The target is a phage protein from Chloroflexota, possibly one domain of a longer protein, and the binder is an antibody Fv, a heavy-chain and a light-chain variable domain. Every structure, contact and binding effect described here was computed; none was measured in a laboratory.

Target sequence: MSDQLDETLKEKYKDISFDRFVKQWQYDAVSSAGVVHSSITMLVNMIENEEDIDLEEIKTILEIALQSNENTIKKIRFAAKFIEDQTLAKDS

Starting binder, heavy chain then light chain: VH: EVQLQQSGTVLARPGASVKMSCEASGYTFTKSYMHWLKKRPGQGLEWIGTIILKSGFASYNQRFKGKAKLTAVTSTSTAYMELSSLTNEDSAVYYCTRNEESDDSPFLLVYWGQGTTLTVSS VL: DIQMTQTTSSLSASLGDRVTISCRASQDIFRLLTWYQQKPDGTVKLLIYYAYFLQSGVPSRFSGSGSGTDYSLTISNLEQEDVANYFCQQGWTFPLTFGGGTKLEIK

Predicted complex (target, then binder):
């Protein structure tokens, strides 16, 4: 089935060495996961501390979390393919 | 070249409100996050809030809800922060900062304004 | 909220020295630790992100280390232009929180 990789990530990591990729990818993945965590933490705090809950604010924060989660998945898929390609290059 | 130019020093009395500005130049204003920070002497920076420039949606540190209001005007590439019901505790230097537009992470504060000093005195 | 602590508020050193500035988080921040330099004229530069990576254009005499809750910034071969305030920031969760800073002076 298609494993189409994100075009922005292809550009970001083009011509990158394996050692540099491992380090940069760790940052990119952990940081986007951090946005998901922070968004959810913000929502929990709003619920615990708010008398008036703004549903549009909640929706916006949830949309940020969803986008960041999708970005994290794209980065994981990119790393899997990058590692696979490096392994095949060594065996050839 | 990205630049953030903040408005000048403000002298205010307790109970007043102030609105300060942060004008961006050098690339597309609407495609990133802008953060506002407070710096008092002898203390670390405090995050006030963040505005998503494309949508105008702002989120705030709970400590600053009701104190700060963040807005942006895309036609002038300018973000604003209004501080209300001023007290001596609001005397500080305030910074606007933003991430690199191409960066997924809103937490890397790459570009900084020069700061706006607010002095609240009776 | 995650507290960021820099126990040393000021530090005096000689040209050519190697100095180390510490930063501690109140909980694990998964290496999402950024170092900033604020020069006396007020300008701020991002020096290091993800605890280890130099931002583009930053001299290699700057380096970072750490994980979990304990992090450090090292400046080797100290130069006059390194006179500045150095502060850390965690980027794991909101609210964003910062260390109190360490002012570096040349004696």
């Amino acid at each position: 089935m298609s494993d189409q990789l994100d075009e922005t990530l292809k550009e970001k990591y083009k011509d990158i060495s394996f050692d540099r990729f491992v380090k940069q990818w760790q940052y990119d993945a952990v940081s986007s996961a951090g946005v998901v965590h922070s968004s959810i933490t913000m929502l929990v705090n709003m619920i615990e501390n708010e008398e008036d809950i703004d549903l549009e604010e909640i929706k916006t924060i949830l949309e940020i979390a969803l986008q960041s989660n999708e970005n994290t998945i794209k980065k994981i898929r990119f790393a899997a393919k990058f590692i696979e390609d490096q392994t095949l290059a060594k065996d050839s | 070249e990205v630049q953030l130019q903040q408005s000048g020093t403000v002298l205010a009395r307790p109970g007043a409100s102030v609105k300060m500005s942060c004008e961006a130049s050098g690339y597309t204003f609407t495609k990133s996050y802008m953060h506002w920070l407070k710096k008092r002497p002898g203390q670390g920076l405090e995050w006030i809030g963040t505005i998503i420039l494309k949508s105008g949606f702002a989120s705030y540190n709970q400590r600053f809800k009701g104190k700060a209001k963040l807005t942006a005007v895309t036609s002038t590439s300018t973000a604003y922060m209004e501080l209300s019901s001023l007290t001596n505790e609001d005397s500080a230097v305030y910074y606007c900062t933003r991430n690199e537009e191409s960066d997924d992470s809103p937490f890397l504060l790459v570009y900084w304004g020069q700061g706006t000093t607010l002095t609240v005195s009776s | 909220d995650i507290q960021m602590t820099q126990t040393t508020s000021s530090l005096s050193a000689s040209l050519g020295d190697r100095v180390t500035i510490s930063c501690r988080a109140s909980q694990d921040i998964f290496r999402l630790l950024t170092w900033y330099q604020q020069k006396p004229d007020g300008t701020v530069k991002l020096l290091i992100y993800y605890a280890y990576f130099l931002q583009s254009g930053v001299p290699s005499r700057f380096s970072g280390s750490g994980s979990g809750t304990d992090y450090s910034l090292t400046i080797s071969n100290l130069e006059q232009e390194d006179v500045a305030n150095y502060f850390c920031q965690q980027g794991w969760t909101f609210p964003l929180t910062f260390g109190g800073g360490t002012k570096l002076e040349i004696k």

Residue numbers run sequentially along each chain as shown. The site lies on the target's helices. At its center is Tyr27, with Val30, Ser31, Gly34, Val35, His37 and Ser38 close by and a greasier stretch around Met42, Ile61 and Ile64. Charges surround it: Lys12, Lys23 and Lys75 are positive, Asp28 and Glu57 negative. In the starting model, light-chain Leu32, Tyr49, Tyr50 and Phe53 gathered around target Tyr27, light-chain Trp92 covered Gly34 and His37, and heavy-chain Phe57 lay against Glu57, Thr60 and Ile61.

Round one paired glutamine in place of heavy-chain Phe107 with serine in place of light-chain Trp92. With both substitutions, the overall complex was predicted to be much more loosely bound, so the starting design remained the running best. Phe107 had packed against target Val35, and Trp92 against Gly34 and His37. The new model was too uncertain to read contacts from, but losing two large aromatic side chains at once probably cost a good deal of buried surface.

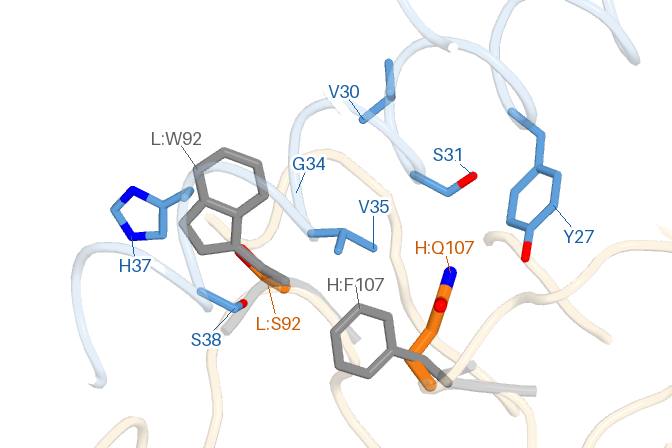
Light-chain Trp92Ser and heavy-chain Phe107Gln near target Tyr27, Val35 and His37, with old side chains in gray, new ones in orange and target residues in blue. The close-ups each come from a single predicted structure, whose polar contacts are dashed; some don't hold up in repeat predictions, and the text doesn't count them.

Round two brought glycine in place of heavy-chain Ser105 and serine in place of light-chain Thr93. This binder was predicted to match the running best, which stayed as it was. Both original residues made only glancing contact, Ser105 with target Tyr27 and Ser31, Thr93 with His37, Ser38 and Thr41. Their replacements did much the same, which plausibly explains the small effect.

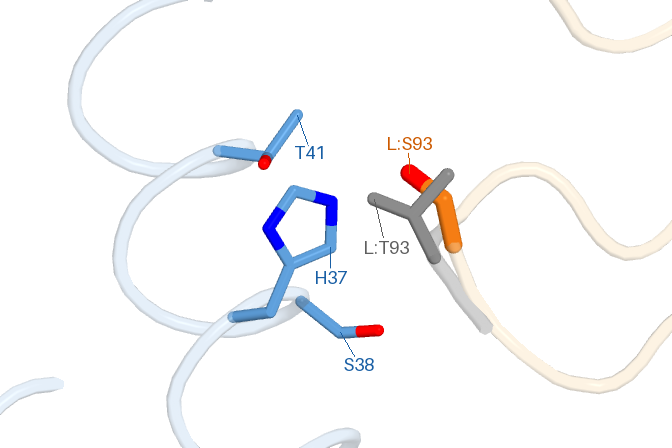
Light-chain Thr93Ser beside target His37, Ser38 and Thr41.

Round three combined valine in place of heavy-chain Pro106 with phenylalanine in place of light-chain Tyr50. I'd call the pair neutral for predicted binding, and it was not carried forward. Val106 touched target Val35 more lightly than proline had. Phe50 still packed on Gln26 and Tyr27, though no longer on Val30. Keeping an aromatic ring against Tyr27 may be what mattered at position 50, more than the hydroxyl.

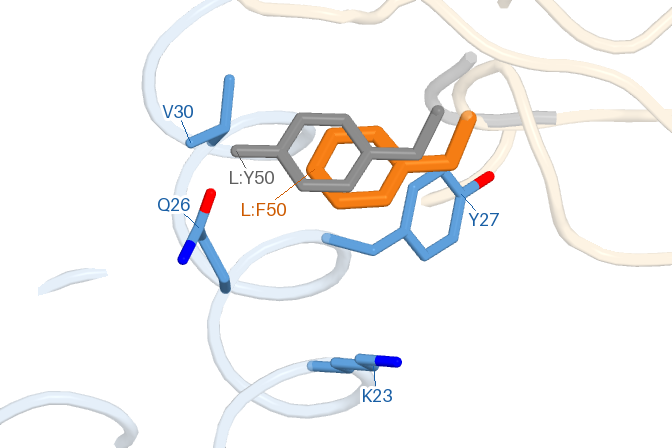
Light-chain Tyr50Phe against target Lys23, Gln26, Tyr27 and Val30.

Round four put aspartate in place of light-chain Tyr52 and aspartate in place of light-chain Thr93. If tested, this pair would be expected to come out ahead of the running best, and it became the new one. Asp52 had no steady target contact, just like the tyrosine before it. Asp93 did more than the threonine, hydrogen bonding to target His37 and Thr41. Those polar contacts may have helped, but the two substitutions were never separated.

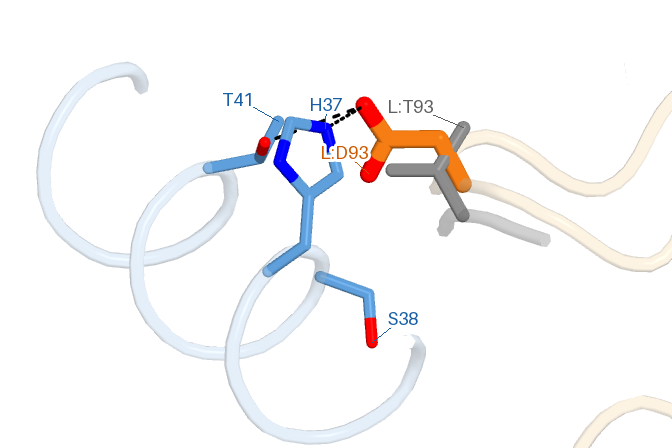
Light-chain Thr93Asp beside target His37, Ser38 and Thr41.

Round five set aspartate in place of light-chain Tyr49 and glutamine in place of light-chain Phe53. The resulting binder was predicted to grip the target far less tightly, and the running best stood. Tyr49 had packed on target Tyr27, and Phe53 on Lys23 and Gln24. No trustworthy contacts could be read for the replacements. Swapping two aromatic rings for polar side chains likely stripped away packing.

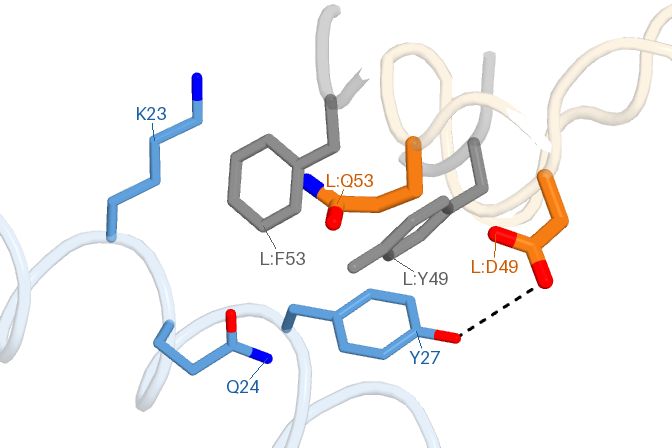
Light-chain Phe53Gln and Tyr49Asp near target Lys23, Gln24 and Tyr27.

Round six introduced histidine in place of heavy-chain Phe107 and histidine in place of light-chain Trp92. With them, the overall complex was modelled as much more loosely bound, so neither was kept. Trp92 had packed on target Gly34 and His37 and hydrogen bonded to His37; His92 held no steady contact. His107 only brushed Tyr27 and Ser31, where phenylalanine had packed on Ser38. Histidine is smaller and more polar than either residue it replaced, and probably covered this surface less well.

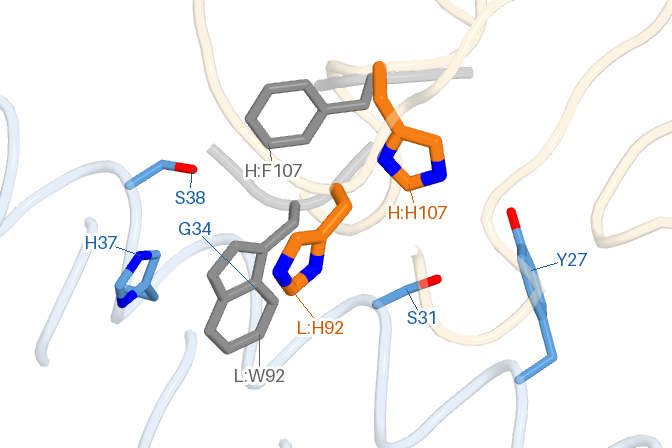
Light-chain Trp92His and heavy-chain Phe107His around target Tyr27, Gly34, His37 and Ser38.

Round seven joined lysine in place of heavy-chain Ser105 with serine in place of light-chain Asp93. This binder was predicted to outperform the running best, and took its place. Ser105 had barely met the target. Lys105 packed on Tyr27, Asp28 and Ser31 and formed a salt bridge with Asp28, despite sitting near the like-charged Lys12. Ser93 kept the hydrogen bond to His37 but gave up the one to Thr41. The new salt bridge is a likely contributor, though the pair was tested only together.

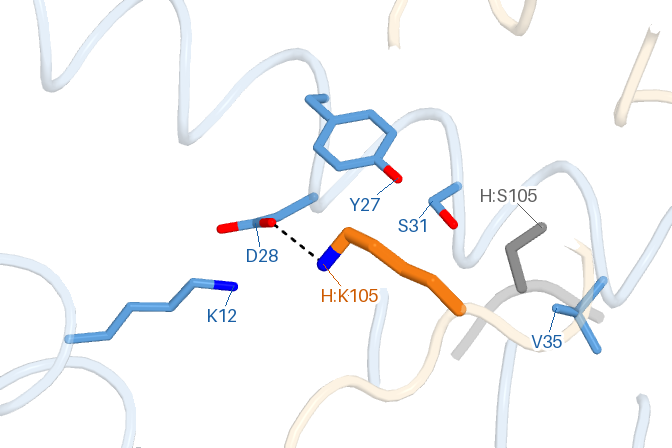
Heavy-chain Ser105Lys among target Lys12, Tyr27, Asp28, Ser31 and Val35.

Round eight placed arginine at heavy-chain Asp103 and leucine at light-chain Tyr50. I'd call the combination a clear loser for predicted binding, and the running best was unchanged. Asp103 had paired with target Lys12; Arg103 paired with Glu57 instead, and the whole binder shifted on the target. Leu50 packed on Ser31, losing Gln26, Tyr27 and Val30. Reversing the charge at 103 may have driven the shift, but the leucine could have contributed.

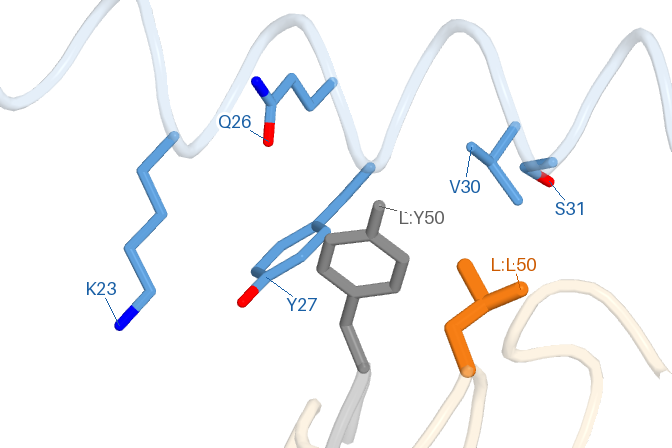
Light-chain Tyr50Leu near target Lys23, Gln26, Tyr27, Val30 and Ser31.

Round nine tried isoleucine in place of heavy-chain Phe107 along with asparagine in place of light-chain Tyr50. If tested, this version would be expected to land far behind the running best, which stayed put. Phe107 had packed on target Ser38, and Tyr50 on Gln26, Tyr27 and Val30. The model gave no dependable view of what replaced those contacts. Both substitutions removed an aromatic ring, a plausible shared cause.

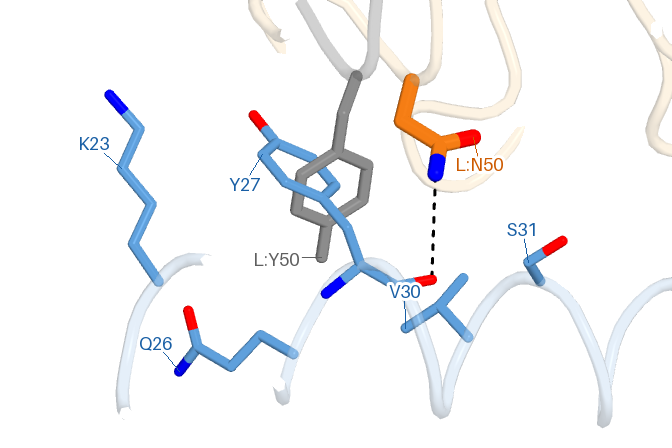
Light-chain Tyr50Asn near target Lys23, Gln26, Tyr27, Val30 and Ser31.

Round ten matched threonine in place of heavy-chain Lys105 with arginine in place of heavy-chain Phe107. That form was predicted to grip the target just as tightly, and the running best was retained. Thr105 lost the salt bridge with target Asp28 but hydrogen bonded to Ser31. Arg107 packed on Gly34 and Val35 and hydrogen bonded to Ser38 and to the backbone of Gly34. These new polar contacts may have offset the lost charge pair.

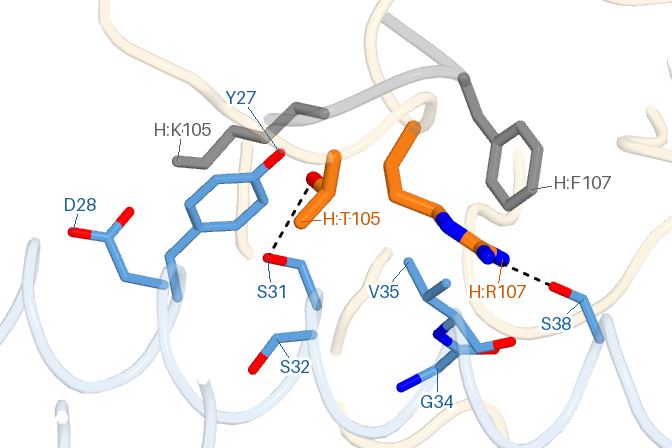
Heavy-chain Lys105Thr and Phe107Arg among target Asp28, Ser31, Gly34, Val35 and Ser38.

Round eleven swapped in valine for heavy-chain Ile52 and methionine for heavy-chain Leu108. With these, the overall complex was predicted to be more loosely bound, and they were dropped. Met108 packed on target Tyr27, which leucine had only grazed. Val52 lost even the light touch Ile52 had on Ile64. The shorter valine may account for the setback, but such a small change in contact does not settle it.

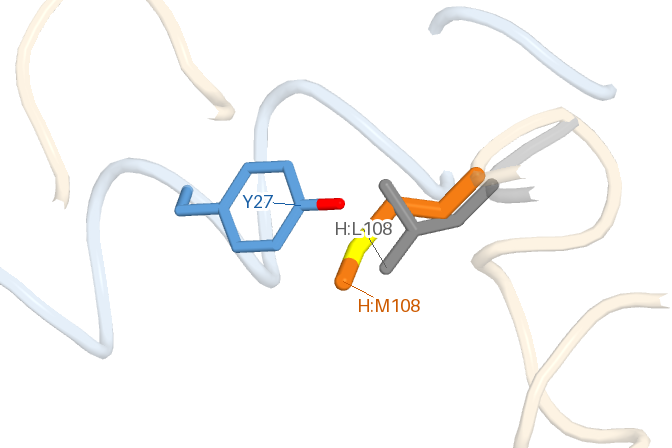
Heavy-chain Leu108Met beside target Tyr27.

Round twelve carried three substitutions: tyrosine in place of heavy-chain Phe57, histidine in place of light-chain Leu32 and aspartate in place of light-chain Ser93. This binder was predicted to underperform the running best by a wide margin, so nothing changed. Tyr57 still packed on target Glu57 and Ile61 and added Met42 and Met46. His32 kept Tyr27 but lost Val30, and Asp93 lost the hydrogen bond to His37. The binder also shifted, and the contacts do not show which substitution was to blame.

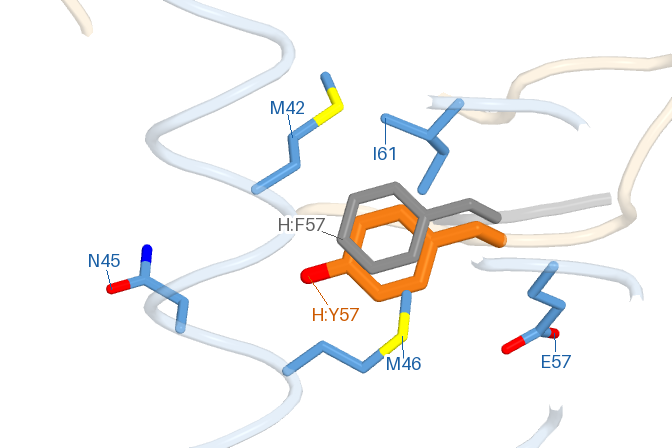
Heavy-chain Phe57Tyr near target Met42, Asn45, Met46, Glu57 and Ile61, with the old binder laid onto the new pose.

Round thirteen grouped histidine in place of heavy-chain Phe57, alanine in place of heavy-chain Lys105 and leucine in place of light-chain Trp92. I'd call the trio a heavy loser for predicted binding, and it was set aside. His57 kept only target Thr60, Ala105 lost the salt bridge with Asp28, and Leu92 merely skimmed Gly34 and Ser38. The pose moved too. Each replacement was smaller than its predecessor, so lost contact area is a reasonable reading.

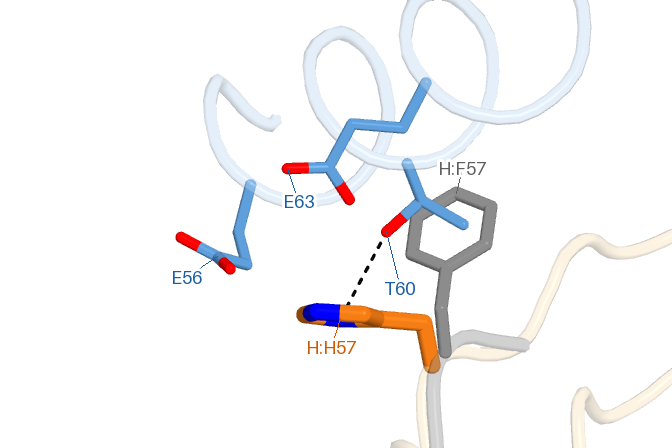
Heavy-chain Phe57His near target Glu56, Thr60 and Glu63, with the old binder laid onto the new pose.

Round fourteen, entirely in the heavy chain, used alanine in place of Lys54, proline in place of Asp103 and tyrosine in place of Phe107. If tested, it would be expected to come out level with the running best, which was kept. Position 54 had no steady target contact either way. Pro103 gave up the salt bridge with target Lys12, while Tyr107 still packed on Ser38 and added a hydrogen bond to it. That gain may have balanced the loss.

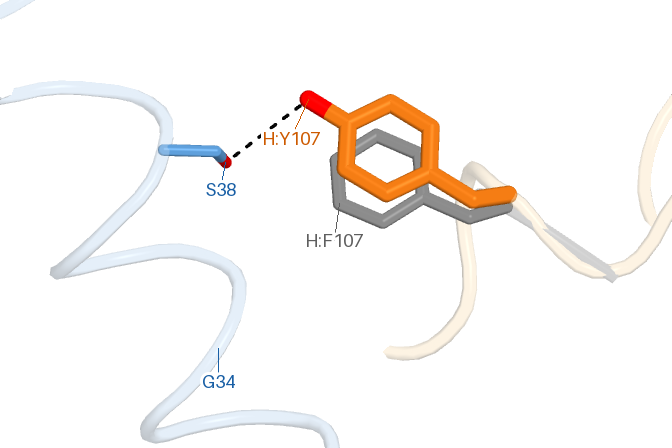
Heavy-chain Phe107Tyr beside target Gly34 and Ser38.

Round fifteen assembled isoleucine in place of heavy-chain Lys105, threonine in place of light-chain Leu32 and glycine in place of light-chain Tyr50. The resulting binder was predicted to grip the target far less tightly, and the running best held. Ile105 packed only on target Ser31, with no charge to offer Asp28. Thr32 and Gly50 scarcely reached Tyr27, which Leu32 and Tyr50 had packed against. Lost packing around Tyr27 is a likely factor, alongside the missing charge.

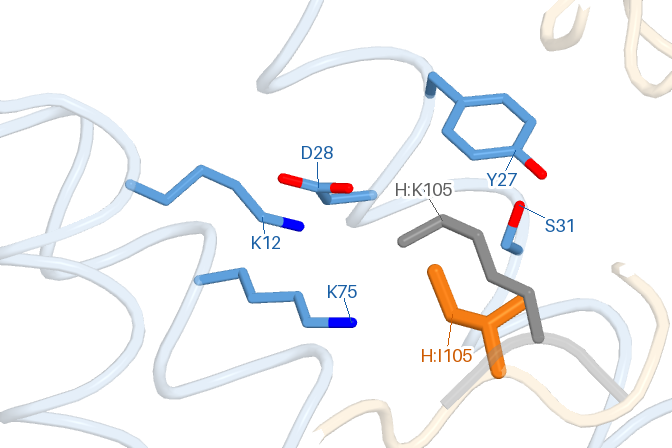
Heavy-chain Lys105Ile near target Lys12, Tyr27, Asp28, Ser31 and Lys75.

Round sixteen united threonine in place of heavy-chain Glu100, histidine in place of light-chain Phe94 and proline in place of light-chain Leu96. With all three, the overall complex was predicted to be more tightly bound, and this became the running best. His94 packed on target Ser38 and Met42, as phenylalanine had, and also on Thr41. Positions 100 and 96 had no steady target contact before or after. His94 may have helped, but the contacts do not fully explain the gain.

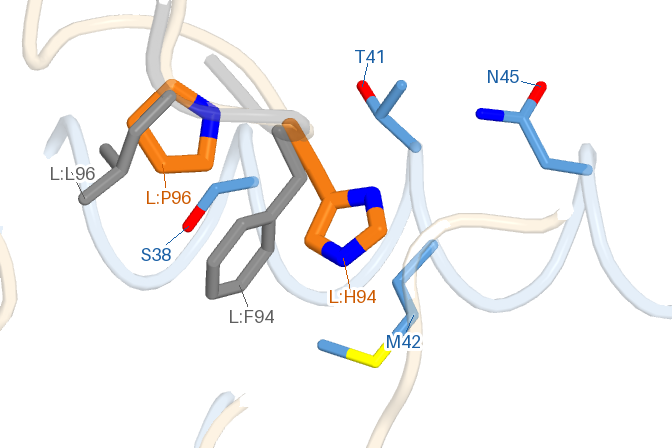
Light-chain Phe94His and Leu96Pro near target Ser38, Thr41, Met42 and Asn45.

Round seventeen tested proline in place of heavy-chain Asp103 and tyrosine in place of light-chain Phe30. This binder was predicted to match the running best, which was not replaced. In the current pose Asp103 only grazed target Val35, and so did Pro103. Residue 30 touched Val30 just as lightly in both forms. With so little contact at either position, a small effect is unsurprising.

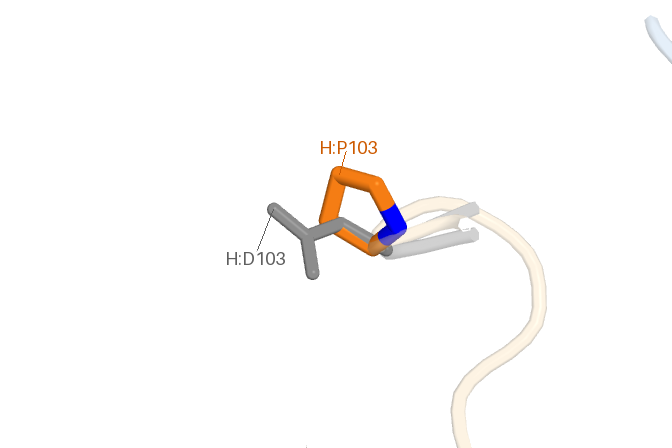
Heavy-chain Asp103Pro, with no target residue close enough to be drawn.

Round eighteen offered tyrosine in place of heavy-chain Pro106 and valine in place of light-chain Tyr50. I'd call this pair a severe loser for predicted binding, and the running best was left alone. Pro106 had packed on target Val35, and Tyr50 on Gln26 and Tyr27. The new contacts could not be modelled with confidence. Valine lacks the ring that had faced Tyr27, and the much bulkier Tyr106 may not have fitted.

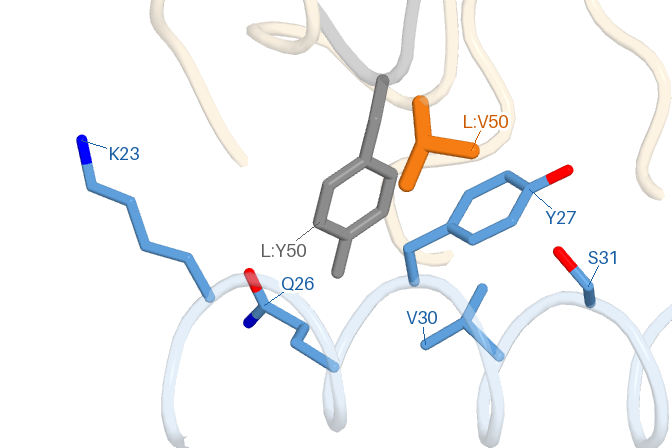
Light-chain Tyr50Val near target Lys23, Gln26, Tyr27, Val30 and Ser31.

The overall best is therefore the round sixteen design, predicted to bind far better than the start. It carries heavy-chain Thr100 and Lys105 and light-chain Asp52, Ser93, His94 and Pro96.

Final binder, heavy chain then light chain: VH: EVQLQQSGTVLARPGASVKMSCEASGYTFTKSYMHWLKKRPGQGLEWIGTIILKSGFASYNQRFKGKAKLTAVTSTSTAYMELSSLTNEDSAVYYCTRNTESDDKPFLLVYWGQGTTLTVSS VL: DIQMTQTTSSLSASLGDRVTISCRASQDIFRLLTWYQQKPDGTVKLLIYYADFLQSGVPSRFSGSGSGTDYSLTISNLEQEDVANYFCQQGWSHPPTFGGGTKLEIK

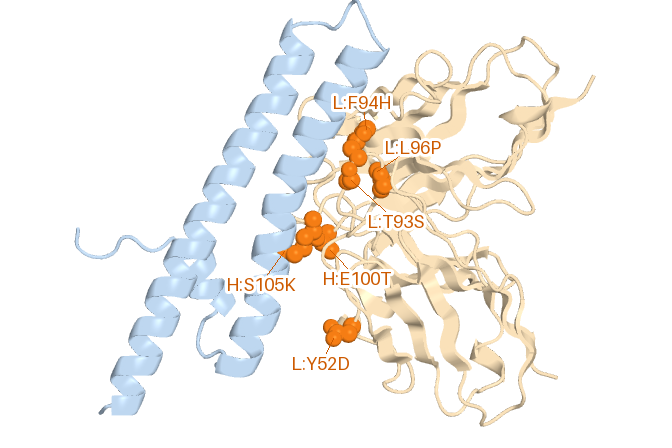
The whole final complex, with the target in pale blue, the binder in pale orange and the side chains that differ from the start as orange spheres.

What does this target want? The predictions favor an aromatic light-chain cluster around target Tyr27. Tyr50 is the best-supported member: phenylalanine held level, while leucine, asparagine, glycine and valine all came in rounds that fell far behind, though always with companions. Tyr49 and Phe53 look best left aromatic, and Leu32 best left greasy, on thinner evidence. Trp92, over Gly34 and His37, appears worth keeping, since serine, histidine and leucine each featured in a heavy loss.

In the heavy chain, Phe57 seems to suit the patch around Thr60 and Ile61, though its replacements were never tried alone. Position 107 is more flexible: arginine and tyrosine appeared in level rounds, glutamine, histidine and isoleucine in poor ones. At 105, lysine can reach Asp28, and the alanine and isoleucine rounds fared badly, yet threonine held level beside Arg107. At 106, a compact proline or valine looks safer than tyrosine. Position 103 accepted proline twice, while the arginine round did badly.

Near His37, a small polar residue such as Ser93 is favored; aspartate there appeared in both a gain and a heavy loss. His94 suits the Ser38 to Met42 stretch, and in the final model Asp52 pairs with Lys23, while heavy-chain Asp104 pairs with Lys75. In short, the predictions favor keeping the rings around Tyr27, matching charges at the rim, and not trading large buried side chains for small or polar ones unless new contacts replace what is lost.